The starting design is a 70-residue helical minibinder that lays its first helix across an HTH asnC-type domain-containing protein.

Target sequence: MAEISLDHFDYAILRILQQDNKTSHRQISDQIGLSQASVQRRIVRMEQESIIEKNCAVLSPKKFGEKVTSIIEVRLAEDRSVVMDRAKQYFAAVDEIQQCYFVNGGVSFIIIMISNNLSHFETLVRKHFADNNDVKTYRTLIVLDRVKVSLDLCF

Starting binder: MSREERLRELVREAERSVELHKAALLGDQMQLEKMVRNGEPREAIEEQVRRSEENVEQAIRELRDIERRM

A model of the two together, with the target as the first chain:
């Protein structure tokens, strides 16, 4: 498939939008020296081509009570592809799992999970890992401080 | 912010720390339970449980120390 080519104006727009997605087309136009129409056309194209995958708000967990962020290292019981695919589908469907990465290096998955409180954390860990027969072992790490959390791409 | 407000904020932060270390202990205990159930080597996780117990105790002591300064 042909790859989508981005020029320096496209990158400048993306840098601005990653900092504040509510930056107006006028403000972007003024900053980078394109017409508002050109800015709009470029943004629409980048959305249509899934360069911009979605537009959403980033919420502050502190404002929603005492959320517990945990990192779960998971080793699967078996290395067969059918077991790996089943685990990927399972974890992808868990609402409280914020991120799930299939990785190398002696573990199968690295999972970022957000729970409402200690009791909810216990329930989730028991259900998804302790009582999950596809999981051989797992390790739970509790995030003590969210030093930096970002999905931004650097360019 | 007044001195009293700053101290109350420190108490809330210390209480949060206690809760997080309790979550870590609980996670380690559940991991130990699964390893025992599966017949897996458990010496490392048993030591981690002991360290997590100590961490909870330390967090509680730190909370108590801040409360005494009020």
């Amino acid at each position: 498939m042909a790859e989508i080519s981005l020029d320096h104006f496209d990158y400048a727009i993306l840098r601005i939008l990653q900092q504040d997605n509510k930056t107006s087309h006028r403000q972007i136009s003024d900053q980078i020296g394109l017409s508002q129409a050109s800015v709009q056309r470029r943004i629409v194209r980048m959305e249509q081509e899934s360069i911009i995958e979605k537009n959403c708000a980033v919420l502050s967990p502190k404002k929603f009570g005492e959320k517990v962020t945990s990192i779960i290292e998971v080793r699967l019981a078996e290395d067969r592809s059918v077991v790996m695919d089943r685990a990927k589908q399972y974890f992808a469907a868990v609402d409280e799992i914020q991120q799930c990465y299939f990785v190398n290096g002696g573990v199968s998955f690295i999972i970022i999970m957000i729970s409402n409180n200690l009791s909810h954390f216990e329930t989730l860990v028991r259900k998804h890992f302790a009582d999950n027969n596809d999981v051989k072992t797992y390790r739970t790490l509790i995030v003590l401080d969210r030093v930096k959390v970002s999905l931004d791409l650097c360019f | 912010m007044s001195r009293e407000e700053r101290l109350r904020e420190l108490v809330r932060e210390a209480e949060r720390s206690v809760e997080l270390h309790k979550a870590a202990l609980l996670g380690d205990q559940m991991q130990l339970e699964k390893m025992v159930r599966n017949g897996e080597p458990r010496e490392a996780i048993e030591e981690q449980v002991r360290r997590s117990e100590e961490n909870v105790e330390q967090a509680i002591r730190e909370l108590r120390d801040i409360e005494r300064r009020m």

Every residue named here with a number above 60 is the target's, and the rest are the binder's. Toward one end of the helix, Arg16 reaches target Glu66 and Lys67, while Leu20, His21, Ala23 and Ala24 cover the hydrophobic patch of Ile142 and Leu144. Leu26 and Met30 lean against a target helix, Gln31 meets the strand at Tyr138, and Lys34, Arg37 and Asn38 hydrogen-bond to the target's backbone.

All structures and outcomes are computed, from an assessment of the interface in predicted complexes, rather than measured. Each mutant is made from and compared with the template, the leading design at that point.

## Mutant 1: p.Arg16His

This swap leaves the modelled interface about level. Arg16 hydrogen-bonds to the backbone of target Glu66 and Lys67, whereas the shorter histidine bonds only to Glu66. New contacts may compensate: Glu19 bonds to the backbone of Leu118, and Leu20 reaches Val68. The template keeps arginine.

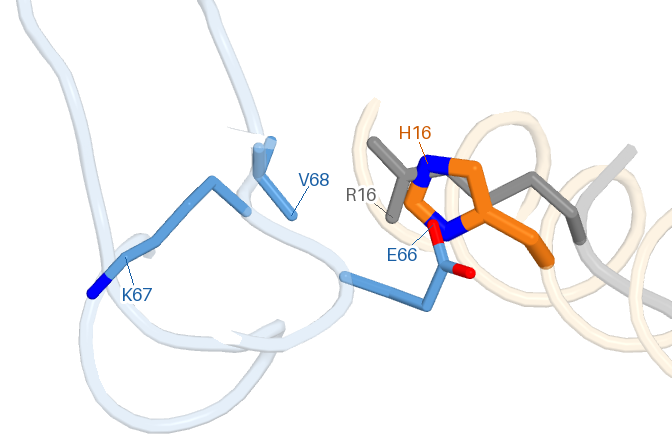
p.Arg16His beside target Glu66, Lys67 and Val68, with the old side chain gray, the new one orange and the target blue. Dashes in these pictures mark polar contacts in a single prediction; the description keeps to bonds found in a majority of the models.

## Mutant 2: p.Leu26His

The histidine mutant comes out behind in the prediction. Leu26 rests against target Leu118 and Glu122, but the mutant cannot be placed reliably, so its contacts are unknown. A polar ring is plausibly a poor substitute for leucine beside Leu118. Leucine stays.

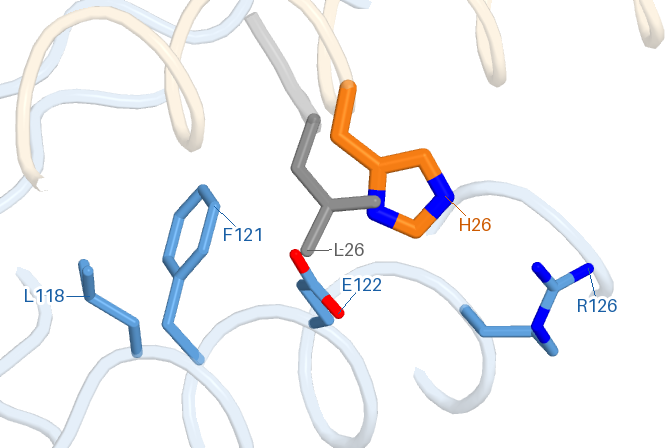
p.Leu26His near target Leu118, Phe121, Glu122 and Arg126.

## Mutant 3: p.Gln31Ser and p.Met35Ala

Together these swaps are expected to enhance affinity. Ser31 keeps glutamine's hydrogen bond to the backbone of target Tyr138 but no longer touches Arg139, and position 35 makes no lasting contact either way. Elsewhere, Glu40 settles against Lys136 and Thr137, while Glu33 loses its salt bridge to Arg126. Smaller side chains may let the binder sit closer to the strand, though neither swap can be credited alone. Both enter the template.

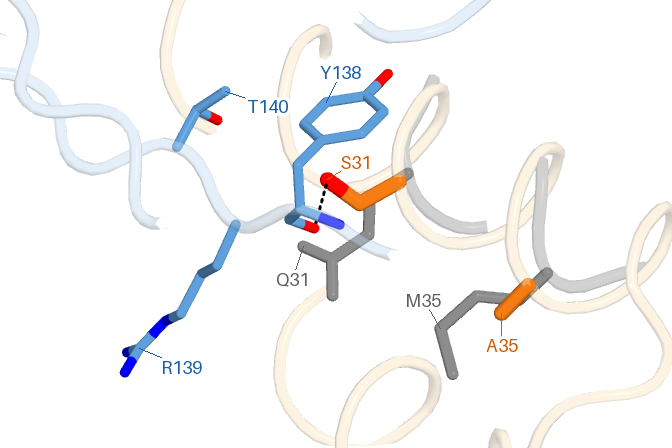
The p.Gln31Ser and p.Met35Ala mutant, with target Tyr138, Arg139 and Thr140.

## Mutant 4: p.Ala23Ile

The modelled interface improves. Alanine's methyl group reaches only target Ile142, while isoleucine also meets Val68, Leu118 and Phe121. The larger branched side chain appears to fill a hydrophobic pocket that alanine leaves mostly empty, shielding nonpolar surface from water. Ile23 is carried forward.

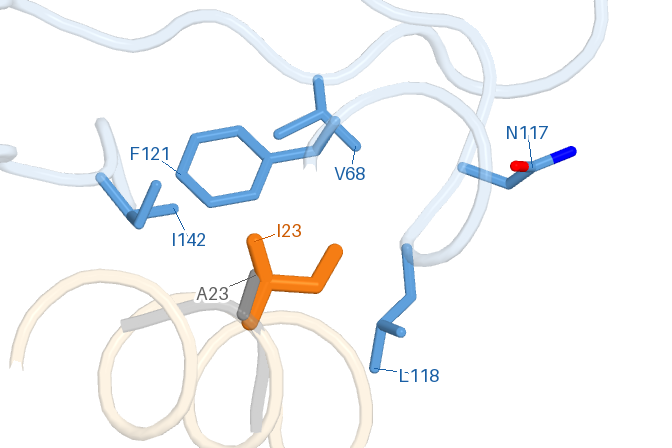
p.Ala23Ile among target Val68, Asn117, Leu118, Phe121 and Ile142.

## Mutant 5: p.Gln48Phe

Predicted affinity is essentially unchanged. Gln48, on the binder's second helix, only grazes target Arg139, and phenylalanine makes fuller contact with it. Aromatic rings often pair well with arginine, but here the extra contact brings no evident benefit, and the swap is dropped.

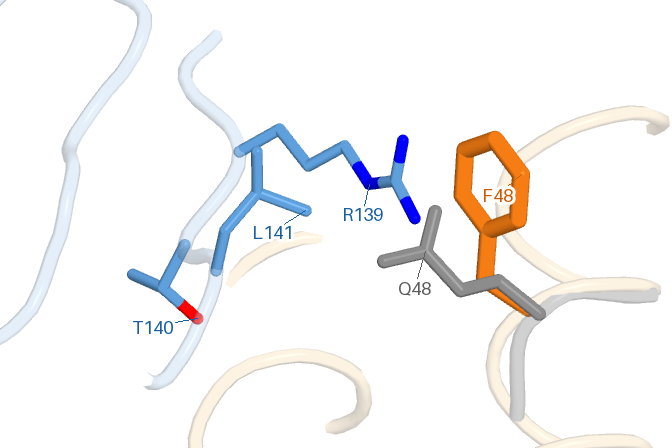
p.Gln48Phe near target Arg139, Thr140 and Leu141.

## Mutant 6: p.Glu19Gln

This mutant draws level with the template in the prediction. Neither side chain holds a steady contact with the target, which probably explains why removing the charge matters so little. Glu19 remains.

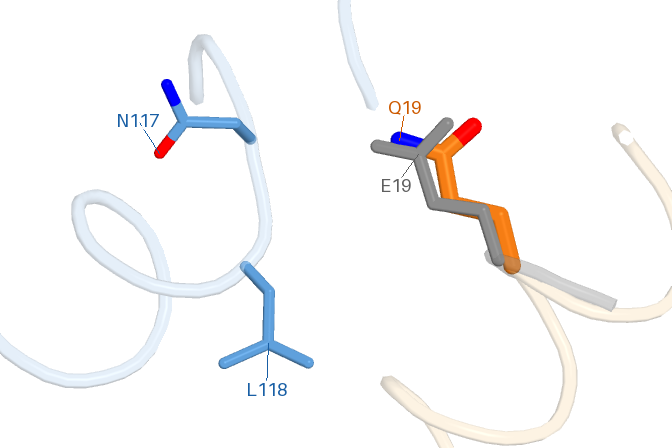
p.Glu19Gln near target Asn117 and Leu118.

## Mutant 7: p.Met30Lys

The modelled interface deteriorates sharply. Met30 lies across target Glu122, Val125 and Arg126, and its backbone hydrogen-bonds to Tyr138. Lysine forms a salt bridge with Glu122 but gives up the other partners. An ion pair apparently cannot repay the loss of methionine's snug nonpolar fit, so methionine stays.

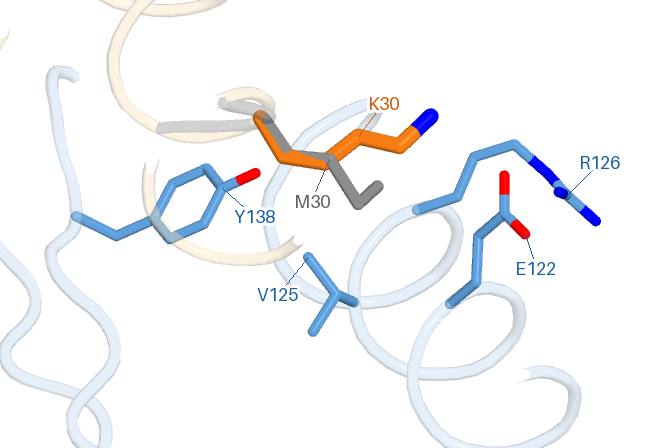
p.Met30Lys with target Glu122, Val125, Arg126 and Tyr138.

## Mutant 8: p.Arg16His and p.Ser31Ala

This pair is expected to reduce affinity. In the current template, Arg16 has a salt bridge to target Glu66 as well as its backbone bonds, and histidine merely touches Glu66. Ala31 still meets Tyr138 but has no hydroxyl to bond to its backbone. The earlier tolerance of His16 points toward Ala31, but that was a different template, so either loss could matter. Neither swap is kept.

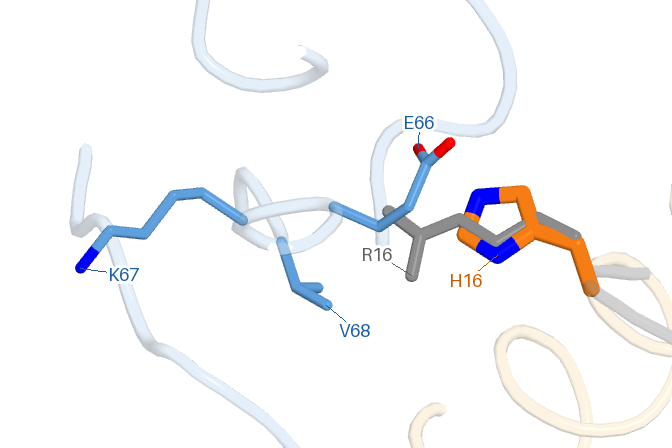
p.Arg16His beside target Glu66, Lys67 and Val68.

## Mutant 9: p.Ile45Phe

Phenylalanine comes out ahead in the prediction. From the second helix, Ile45 touches only target Arg139, whereas Phe45 spans Thr137 and Arg139. Alternate side chains of a strand point the same way, so the broad ring probably covers more of that face. Phe45 joins the template.

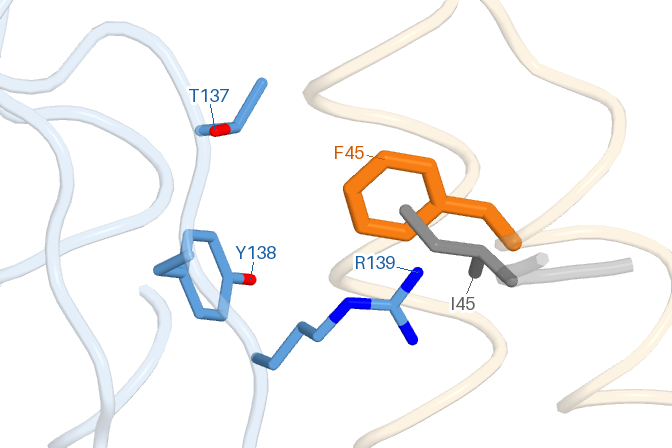
p.Ile45Phe beside target Thr137, Tyr138 and Arg139.

## Mutant 10: p.Arg16His and p.Ser31Gln

A large drop in affinity is predicted. His16 again lacks arginine's polar bonds. Gln31 touches target Tyr138 and Arg139, but its backbone partner is now Thr140 instead of Tyr138. Met30 also loses its bond to Tyr138, and Phe45 loses hold of the strand. The longer glutamine may push the binder out of position, although its effect cannot be separated from histidine's. The template is unchanged.

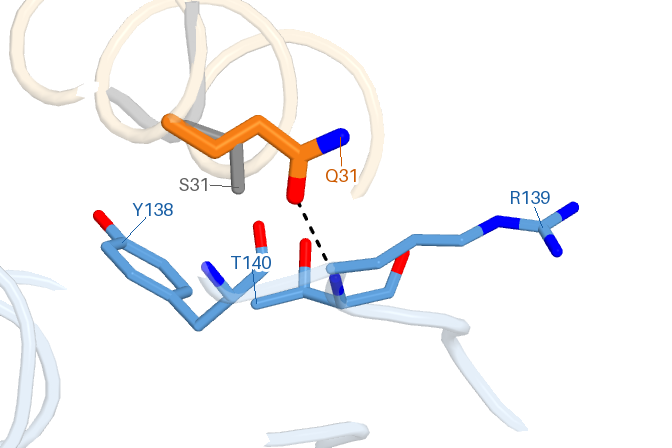
p.Ser31Gln with target Tyr138, Arg139 and Thr140.

## Mutant 11: p.Met1Pro and p.Glu15Arg

The modelled interface neither gains nor loses appreciably. Position 1, at the binder's tip, and position 15, on the first helix, have no persistent target contact before or after. That likely explains why even a charge reversal passes unnoticed. Both swaps are set aside.

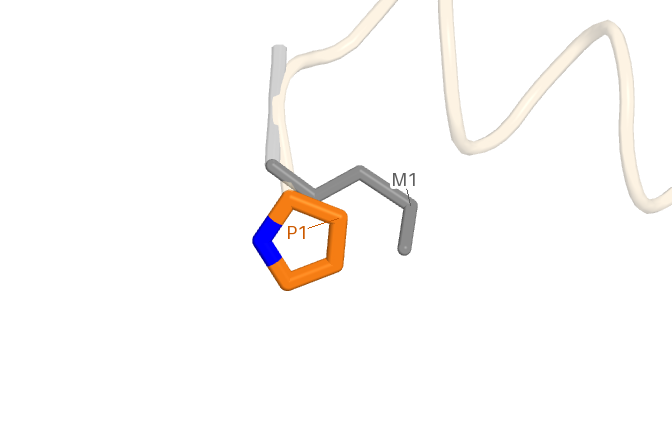
p.Met1Pro, with no target residue close enough to draw.

## Mutant 12: p.Leu20Tyr and p.Met30Glu

This mutant falls far behind in the prediction. The template's Leu20 nestles among target Val68, Ile142 and Leu144, and Met30 covers Val125, but the mutant has no dependable modelled position to compare. Tyrosine may be too bulky, and glutamate would bring negative charge close to Glu122. Either could be responsible, and neither is retained.

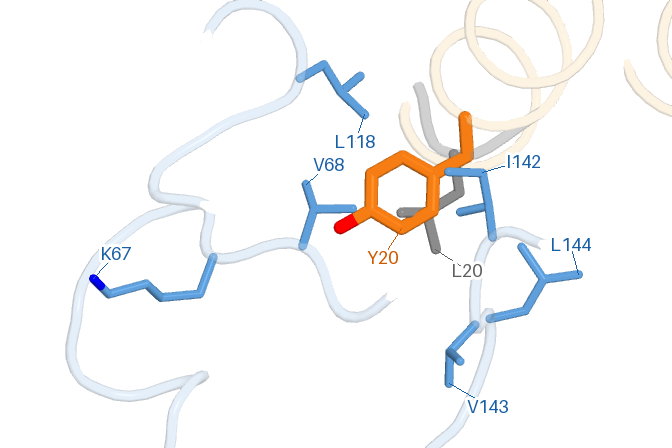
p.Leu20Tyr near target Lys67, Val68, Leu118, Ile142, Val143 and Leu144.

## Mutant 13: p.Met30Arg

Arginine is expected to reduce affinity. Like lysine, it forms a salt bridge with target Glu122 while losing methionine's contacts with Val125 and Arg126 and the backbone bond to Tyr138. The repeated pattern suggests that this site needs nonpolar packing more than a complementary charge. Met30 is retained.

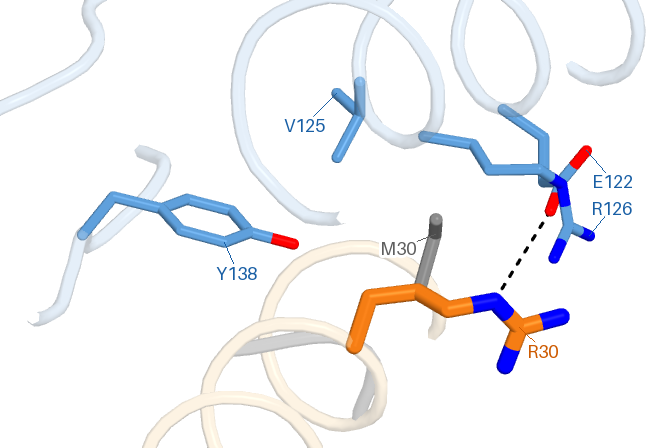
p.Met30Arg with target Glu122, Val125, Arg126 and Tyr138.

## Mutant 14: p.Gln48Phe

On the template that now carries Phe45, this swap makes no real difference to the prediction. Phe48 again turns a glancing contact with target Arg139 into a fuller one, but Phe45 loses Arg139 and Ser31 loses its bond to Tyr138. The rings may be competing for the same arginine. Gln48 stays.

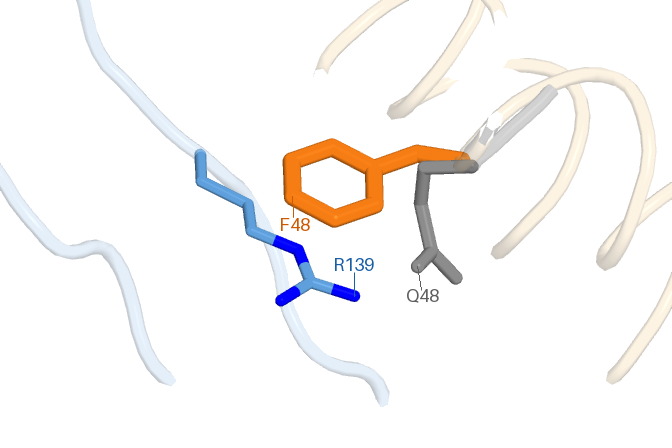
p.Gln48Phe beside target Arg139.

## Mutant 15: p.Ala24Lys and p.Lys34Ser

With these swaps the modelled interface deteriorates badly. Lys34 hydrogen-bonds to the backbone of target Ala130, Asn132 and Val135, where a helix ends and exposed carbonyls can welcome a positive charge. The much shorter Ser34 reaches only Tyr138, bonding to its backbone. Lys24 still touches Ile142, but brings a charge to that hydrophobic patch.

The binder seems to shift: Gly27 and Ser31 now bond to Thr140, Met30 and Ser31 lose their bonds to Tyr138, and His21 leaves Leu144. Either swap could drive this, and both are discarded.

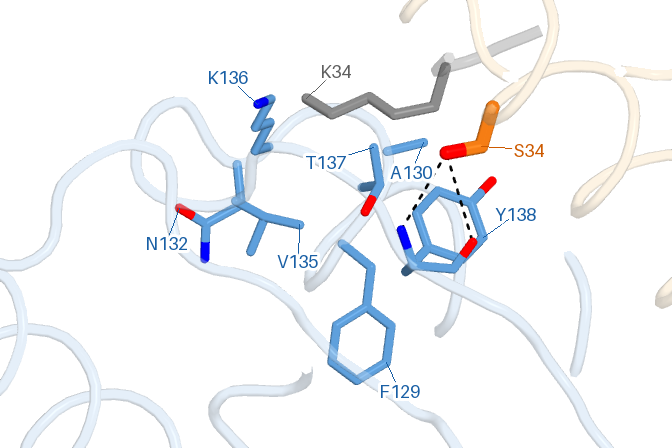
p.Lys34Ser near target Phe129, Ala130, Asn132 and Val135 through Tyr138.

## Mutant 16: p.Ala24Trp and p.Ser31Trp

The tryptophans are expected to reduce affinity greatly. They replace small residues lying against target Ile142 and Tyr138, and no trustworthy arrangement of the complex emerges. Crowding at either site is a reasonable guess, but there are no new contacts to confirm it. The template keeps Ala24 and Ser31.

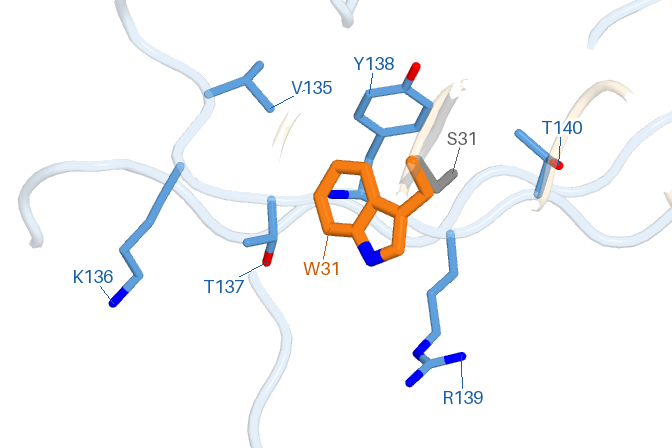
p.Ser31Trp, with the mutant laid onto the template's pose, near target Val135 through Thr140.

## Mutant 17: p.Leu20Gln and p.Ile23Pro

The prediction puts this pair well behind, by a large margin. Gln20 bonds to the backbone of target Leu144 but abandons Val68 and Ile142. Pro23 stays in the pocket without reaching Phe121, and Arg16 loses its hold on Glu66. Glutamine is polar for this patch, and proline tends to distort a helix, so both may contribute. Neither is adopted.

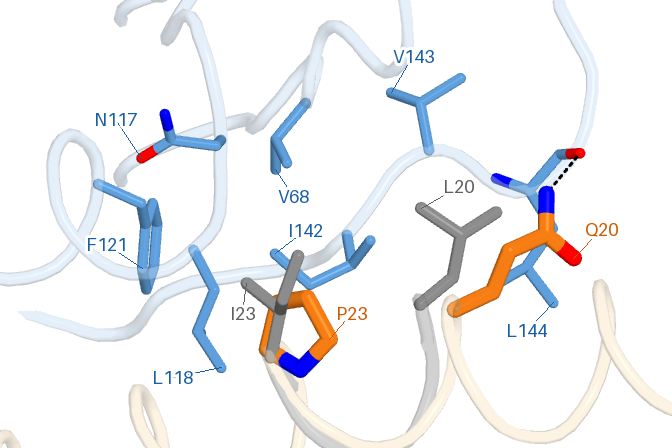
p.Ile23Pro and p.Leu20Gln near target Val68, Asn117, Leu118, Phe121 and Ile142 through Leu144.

## Mutant 18: p.Asn38Val

Expected affinity stays about the same. Asn38 hydrogen-bonds to the backbone of target Lys136, while valine only brushes Lys136 and Thr137. That bond, at the rim of the interface, seems dispensable, perhaps because water can replace it. The template keeps asparagine.

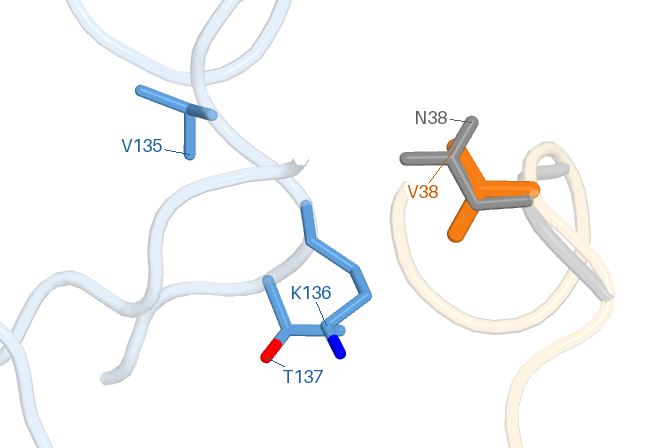
p.Asn38Val near target Val135, Lys136 and Thr137.

## What this target wants

The best design overall is mutant 9, which carries p.Ala23Ile, p.Gln31Ser, p.Met35Ala and p.Ile45Phe. It comes out far ahead of the start in the prediction, and its interface is modelled with confidence.

Final binder: MSREERLRELVREAERSVELHKIALLGDQMSLEKAVRNGEPREAFEEQVRRSEENVEQAIRELRDIERRM

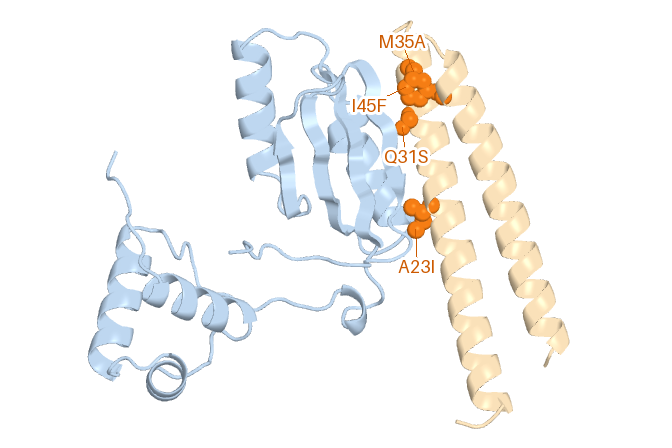
The whole final complex, with the target pale blue, the binder pale orange and the side chains that differ from the start as orange spheres.

The predictions favor a hydrophobic stripe along the binder's first helix. Isoleucine at 23 fills the pocket formed by target Val68, Leu118, Phe121 and Ile142, flanked by Leu20 and Leu26, while Met30 covers Val125. On the second helix, they favor an aromatic ring at 45, over Thr137 and Arg139.

Polar side chains appear most useful where they reach the target's backbone: a small hydroxyl at 31 for Tyr138, a long lysine at 34 for the Ala130 to Val135 stretch, and possibly arginine at 16 for Glu66 and Lys67. Position 24 seems best kept small. The evidence for positions 20, 24, 31 and 34 comes from paired swaps and is therefore less certain.

The predictions argue against charge at 30, even with a salt bridge, and against histidine at 26. More tentatively, they disfavor polar residues at 20, bulk at 24 or 31, and proline in the binding helix. The swaps tried at 1, 15, 19, 38 and 48 offer no predicted gain.